A binder for this site on the carrier domain-containing protein had to solve a mixed chemical problem. Oily side chains, mostly on helices, lay beside acidic residues, serines and exposed loop backbone. Covering oily groups is generally favorable, but polar groups stripped of water need new hydrogen-bond partners.

The target sequence: MNDLEKELAALMIGELNLEDIQLDALTADTPLYGEGFGLDSIDILEVALLISKKYGFELRSGDPDNQKIFASLGSLAAYVAEHRTR

The starting nanobody: EVQLVESGGGVVQPGGSLRLSCAASGFTFEDSVLSWVRQAPGKGPEWVSWILGFLGNTFYADSVKGRFTISRDNSKNTLYLQMNSLRPEDTALYYCARDITHKGRFYIDYSSQGTLVTVSS

The two are predicted to dock like this:
Amino acid sequence: MNDLEKELAALMIGELNLEDIQLDALTADTPLYGEGFGLDSIDILEVALLISKKYGFELRSGDPDNQKIFASLGSLAAYVAEHRTR
Amino acid sequence: EVQLVESGGGVVQPGGSLRLSCAASGFTFEDSVLSWVRQAPGKGPEWVSWILGFLGNTFYADSVKGRFTISRDNSKNTLYLQMNSLRPEDTALYYCARDITHKGRFYIDYSSQGTLVTVSS
């Protein structure tokens, strides 16, 4: 995992209190929703709000791109790297 | 106050189609998970379809896959269920619900009154 992927994983584990997730077991391909991190819809909305605030961009509910953005740790990190303003 | 008001039920012949609508108010519709639930006479509730808010993914019970289509229009705060190729076993009271299932706990906090769908020759 690159540095941004590690940063995002730590953010999600800490903010969502994901006690069963070990950082050293994660890869860029780790899914976010349903498997891997095991996030549900409420969790995904929380992550979207956190990263929008932390990295300075906006996401809209129901945007068809959201499924691809939030597919895995790596896809999320790539989106953040491309769109962050801070 | 949260309100969900459904419409579109009725009597239809096998193989026919119906479209259910559910008008929502009193909450942030676009962020919410919404479900269609049905209850046939003498049976428990069955989640037939649901649609995520932020991600937009749709899900279907095996019994309705390929025949039913859930959709939402966030500009109108309205949820839909298009029911095609209807069968007598689809006969049930159908209602829409705001689904707040979290961490493996299935939970609906608000639902509509329900509309009867009868599939009969």

All structures and outcomes here were predicted by computer, not measured in an experiment. Residues are numbered sequentially along each chain, not by an antibody scheme.

At the start, the nanobody touched the target through E30 and D31 in its first binding loop, a stretch from L52 to F59 around the second, and H102 and K103 in the third. Each mutant was compared with the parent sequence, meaning the best design at that point.

## D31L

Swapped into the parent sequence, D31L impaired predicted binding. The aspartate had rested against target L45 and hydrogen-bonded to target S61. Leucine could suit the oily neighbor, but its side chain cannot form a hydrogen bond, a possible reason for the loss. The mutant could not be placed reliably.

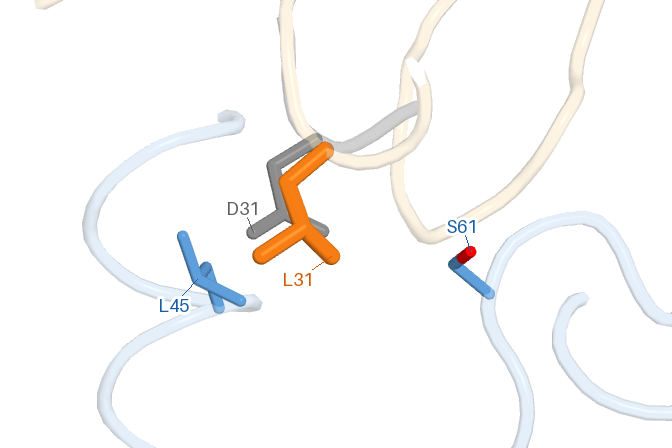
D31L near target L45 and S61, with the old side chain gray, the new one orange and target residues blue. Here and below, any dashes link polar atoms that lie close in one sampled model; a bond that most other predictions lack is treated as absent in the text.

## F54M

The F54M mutant was expected to bind less avidly than the parent sequence. Binder F54 had nestled among target I44, L45, A48, L59, R60, S61, N66 and F70, while its backbone hydrogen-bonded to G62 and N66. Methionine's placement was uncertain, but its flexible chain probably filled this space less well than a broad ring.

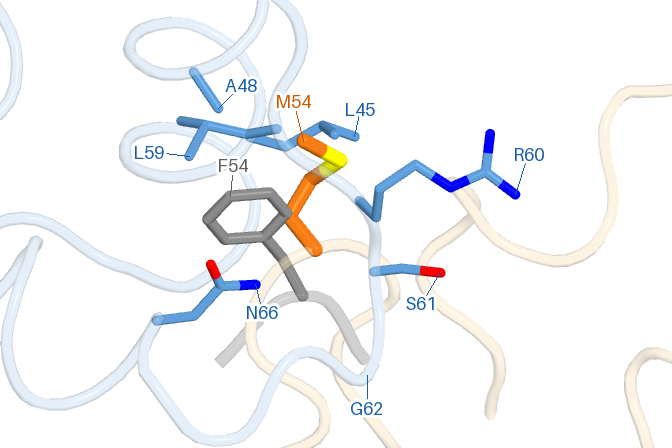
F54M among target L45, A48, L59, R60, S61, G62 and N66.

## F54T

Engineered into the parent sequence, F54T loosened modelled binding and left the binding geometry unresolved. Threonine is short, branched and partly polar, so it likely could not reach across the hydrophobic surface that phenylalanine had covered.

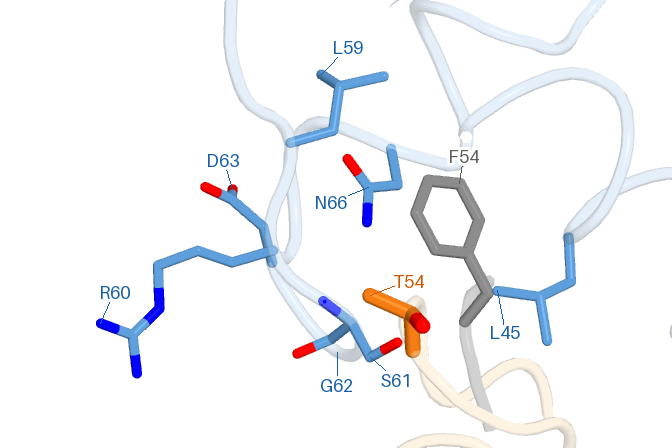
F54T laid onto the parent's pose, near target L45, L59, R60, S61 and N66.

## E30Y

With E30Y, predicted binding went down. The glutamate had leaned on target S61, and no dependable arrangement emerged for tyrosine. That modest original contact did not explain the loss.

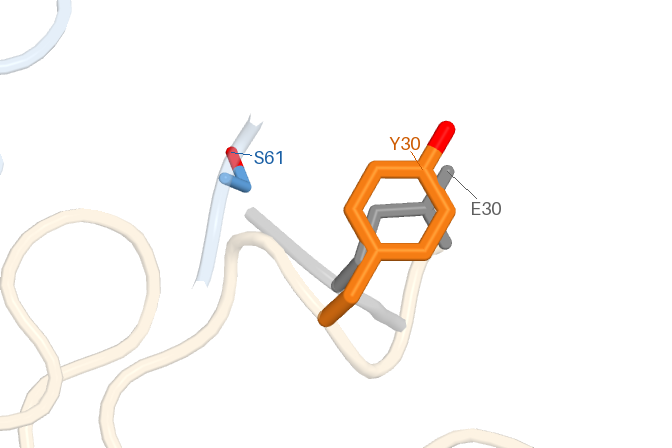
E30Y beside target S61.

## L55Y

The L55Y replacement impaired computed binding. Leucine had sat against target Y33, I44, N66 and F70, with its backbone hydrogen-bonded to Q67. Tyrosine's longer, rigid ring may have fitted poorly there, though the mutant's structure was too uncertain to show it.

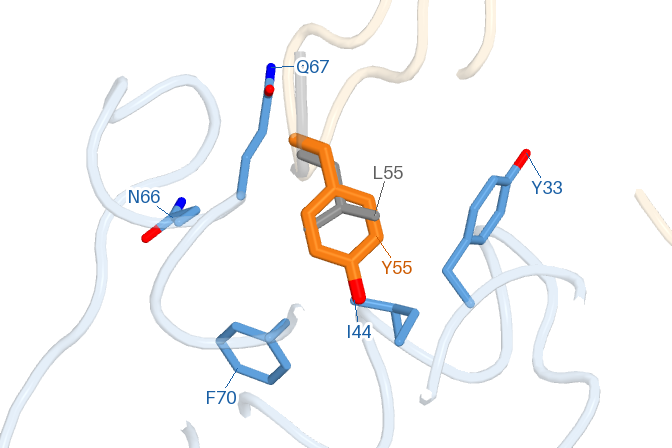
L55Y laid onto the parent's pose, with target Y33, I44, N66, Q67 and F70.

## D31H

The D31H mutant was predicted to hold the target less tightly than the parent sequence, and its contacts could not be assigned. Histidine can form hydrogen bonds, so polarity alone seemed insufficient. Aspartate's compact shape or negative charge may have better suited the hydrogen bond to target S61.

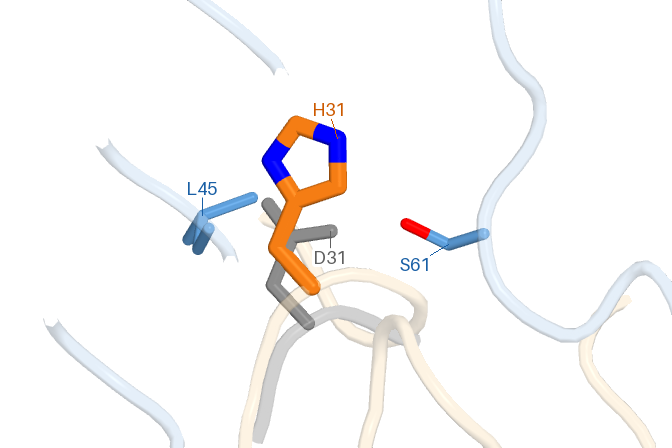
D31H beside target L45 and S61.

## E30T

Introducing E30T loosened predicted binding, with no trustworthy placement for the mutant. A small side chain had now fared poorly, as had a large one. This hinted that glutamate's charge or flexible reach mattered, although its contact with target S61 established neither.

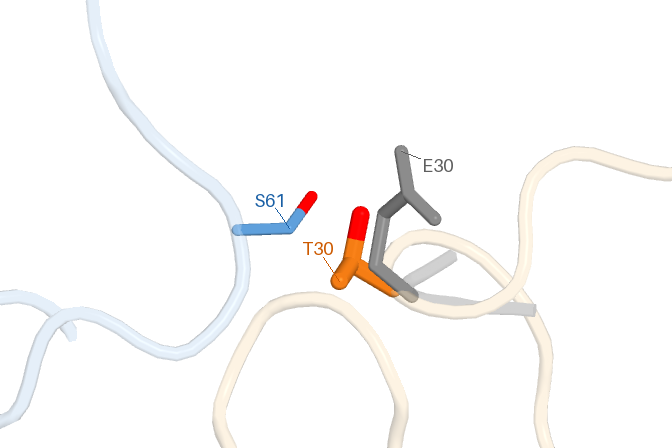
E30T next to target S61.

## H102W

Modelled binding fell with H102W. The histidine had hydrogen-bonded to target D40 and lain against both D40 and I42. Tryptophan is bulkier and holds its hydrogen-bond donor in a different place, which may have spoiled the pairing. Its own position remained unclear.

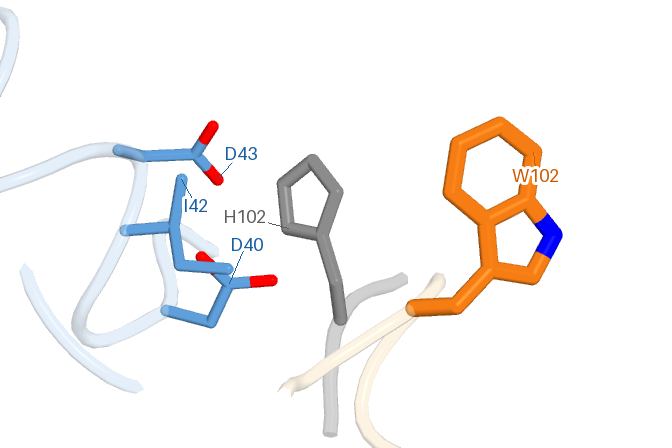
H102W laid onto the parent's pose, near target D40, I42 and D43.

## L55N

Swapping in L55N weakened predicted binding and gave no reliable complex. Asparagine is close to leucine in size but ends in a polar amide. The surface around target Y33 and I44 probably offered it too little in return for shedding water.

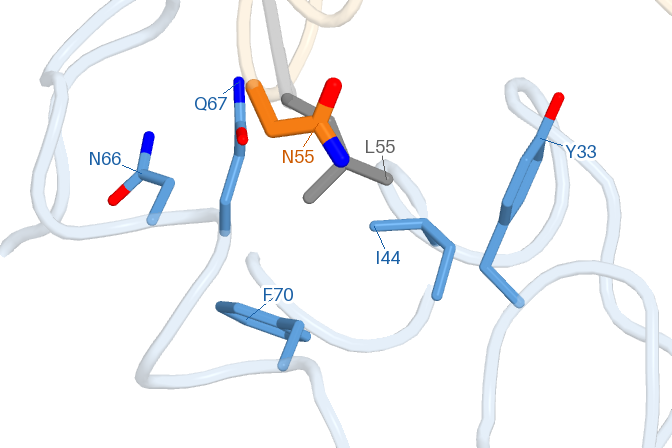
L55N laid onto the parent's pose, among target Y33, I44, N66, Q67 and F70.

## F54P

The F54P mutant was expected to bind less well than the parent sequence. Proline removed both the aromatic ring and the backbone NH, at a position whose backbone had bonded to target G62 and N66. Either loss, or a kink in the loop, could have been responsible; the structure was too doubtful to tell.

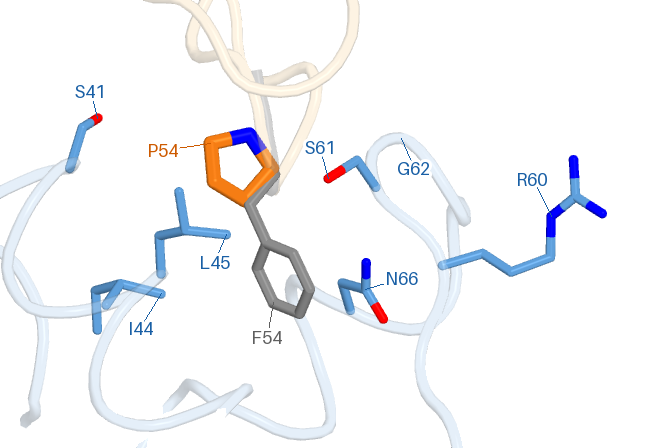
F54P laid onto the parent's pose, near target I44, L45, S61, G62 and N66.

## V33N

Engineered into the parent sequence, V33N tightened predicted binding. Valine, in the binder's first loop, had only grazed target S41, whereas asparagine hydrogen-bonded to it. Giving that serine a polar partner plausibly explained the gain. Nearby, binder L52 also came against S41, while binder L55 lost contact with target F70. The replacement was carried forward.

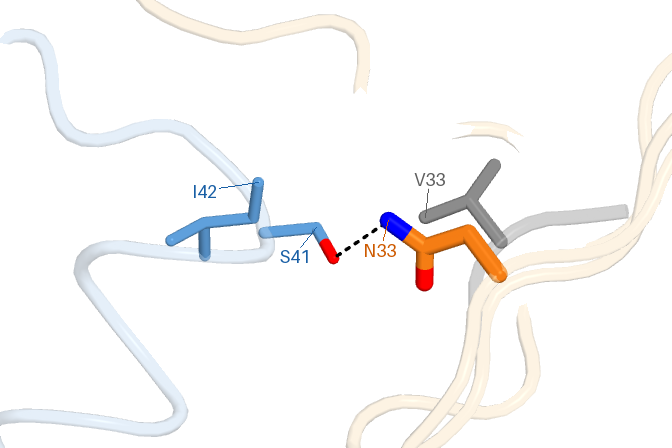
V33N beside target S41 and I42.

## G53L

With G53L, computed binding dropped steeply, and the complex became uncertain. Binder G53 had formed a backbone-to-backbone hydrogen bond with target G62. Glycine allows backbone angles that other residues resist, so leucine may have distorted the loop and displaced the binder's neighboring F54.

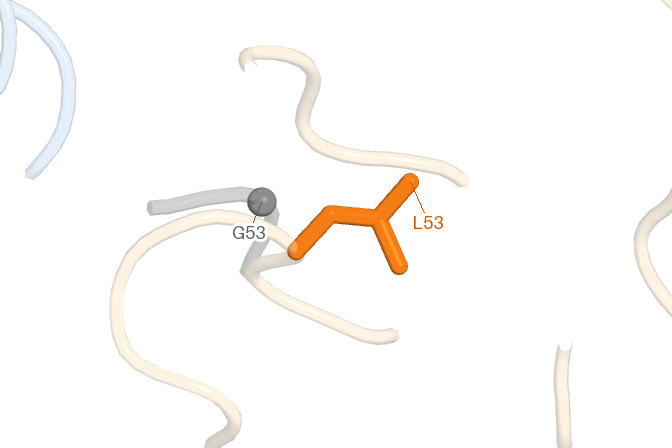
G53L, with no target residue close enough to be drawn.

## K103R

The K103R replacement boosted predicted binding. Lysine had contributed a backbone hydrogen bond to target D40. Arginine kept it, adding a salt bridge with target D43 and a hydrogen bond to the backbone of target L16. Both side chains are positive, so the advantage likely came from arginine's longer reach and broad, donor-rich tip. It joined V33N in the parent sequence.

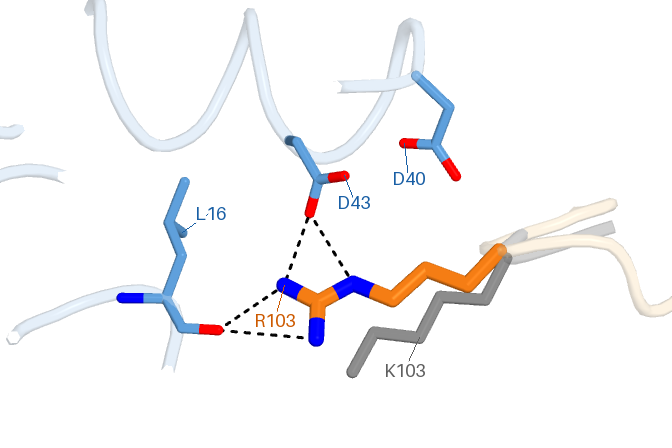
K103R with target L16, D40 and D43.

## G56S

The G56S mutant was expected to bind more avidly than the parent sequence. Glycine, in the second loop, had just brushed target Q67, and serine made only glancing contact with target G62 and Q67. These contacts did not account for the improvement. The replacement was kept.

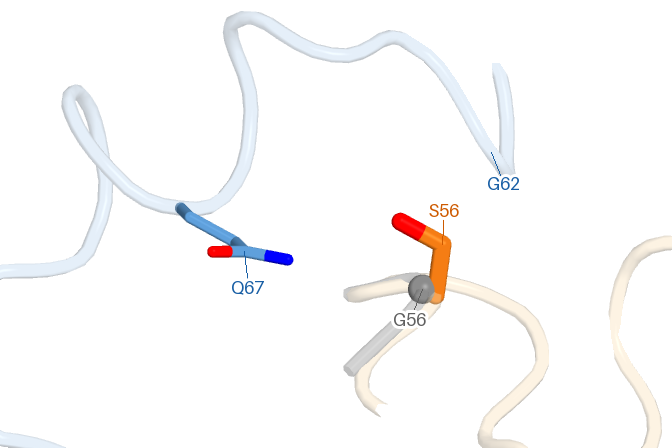
G56S near target G62 and Q67.

## L52G

Introducing L52G greatly tightened modelled binding. Leucine had pressed against target Y33 and S41, whereas glycine scarcely reached S41. The neighbors changed, however: binder W50 now met S41, and binder N57 traded its hydrogen bond with target Q67 for one with target Y33. Removing bulk may have let these residues settle against the target, perhaps helped by glycine's flexibility. This mutant became the parent sequence.

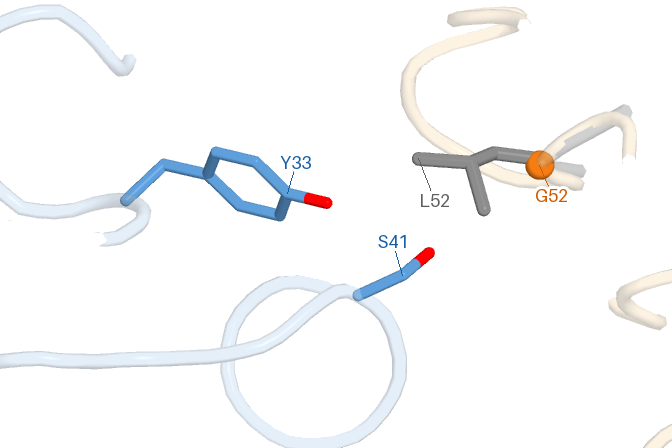
L52G beside target Y33 and S41.

## L55K

Predicted binding fell sharply with L55K. In the parent, leucine touched target Y33, I44, N66 and Q67 and retained its backbone bond to Q67. Lysine could not be positioned with confidence, but burying a charge against this partly oily patch was probably costly.

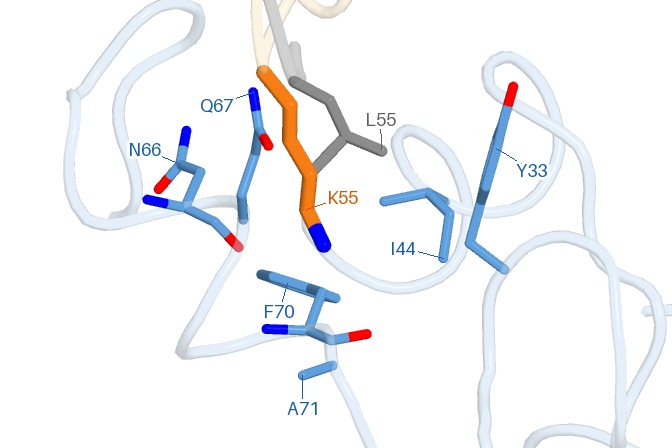
L55K laid onto the parent's pose, with target Y33, I44, N66, Q67, F70 and A71.

## R103Y

Swapped into the parent sequence, R103Y severely impaired predicted binding. Tyrosine kept the backbone bond to target D40, lay against D40 and D43, and hydrogen-bonded to D43. Gone were the salt bridge, the bond to target L16 and, elsewhere, the bond between binder N33 and target S41. A neutral ring was apparently a poor substitute for a positive charge beside these aspartates.

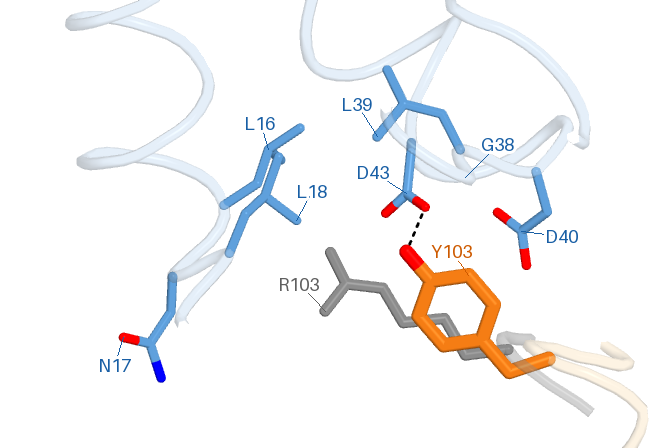
R103Y near target L16, N17, L18, D40 and D43.

## What the predictions favored

The best design was V33N/L52G/G56S/K103R. It had a confidently modelled interface and was predicted to bind far better than the starting nanobody.

Its sequence: EVQLVESGGGVVQPGGSLRLSCAASGFTFEDSNLSWVRQAPGKGPEWVSWIGGFLSNTFYADSVKGRFTISRDNSKNTLYLQMNSLRPEDTALYYCARDITHRGRFYIDYSSQGTLVTVSS

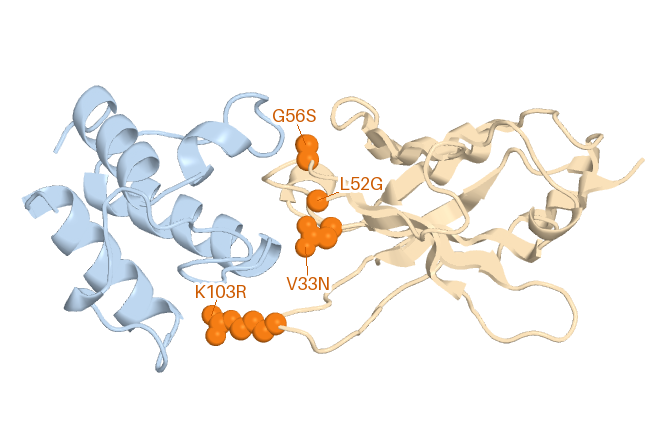
The whole final complex, with the target pale blue, the binder pale orange and side chains that differ from the start as orange spheres.

The predictions favored a hydrophobic anchor in the binder's second loop: an aromatic F54 against the surface around target I44, L45 and F70, with an aliphatic L55 beside target Y33. Around that anchor they preferred small residues, glycine at 52 and 53 and serine at 56.

Polar parts of the target were best served by matched partners. Binder D31 paired with target S61, binder N33 with target S41, binder H102 with target D40, and the positive binder R103 with target D43 and the L16 backbone. Glutamate remained preferred at binder position 30, for unclear reasons.

Among the replacements tried, the predictions argued against removing the ring at 54, putting polar or charged groups at 55, placing bulk at 52, 53 or 102, and giving up the charged residues at 30, 31 and 103.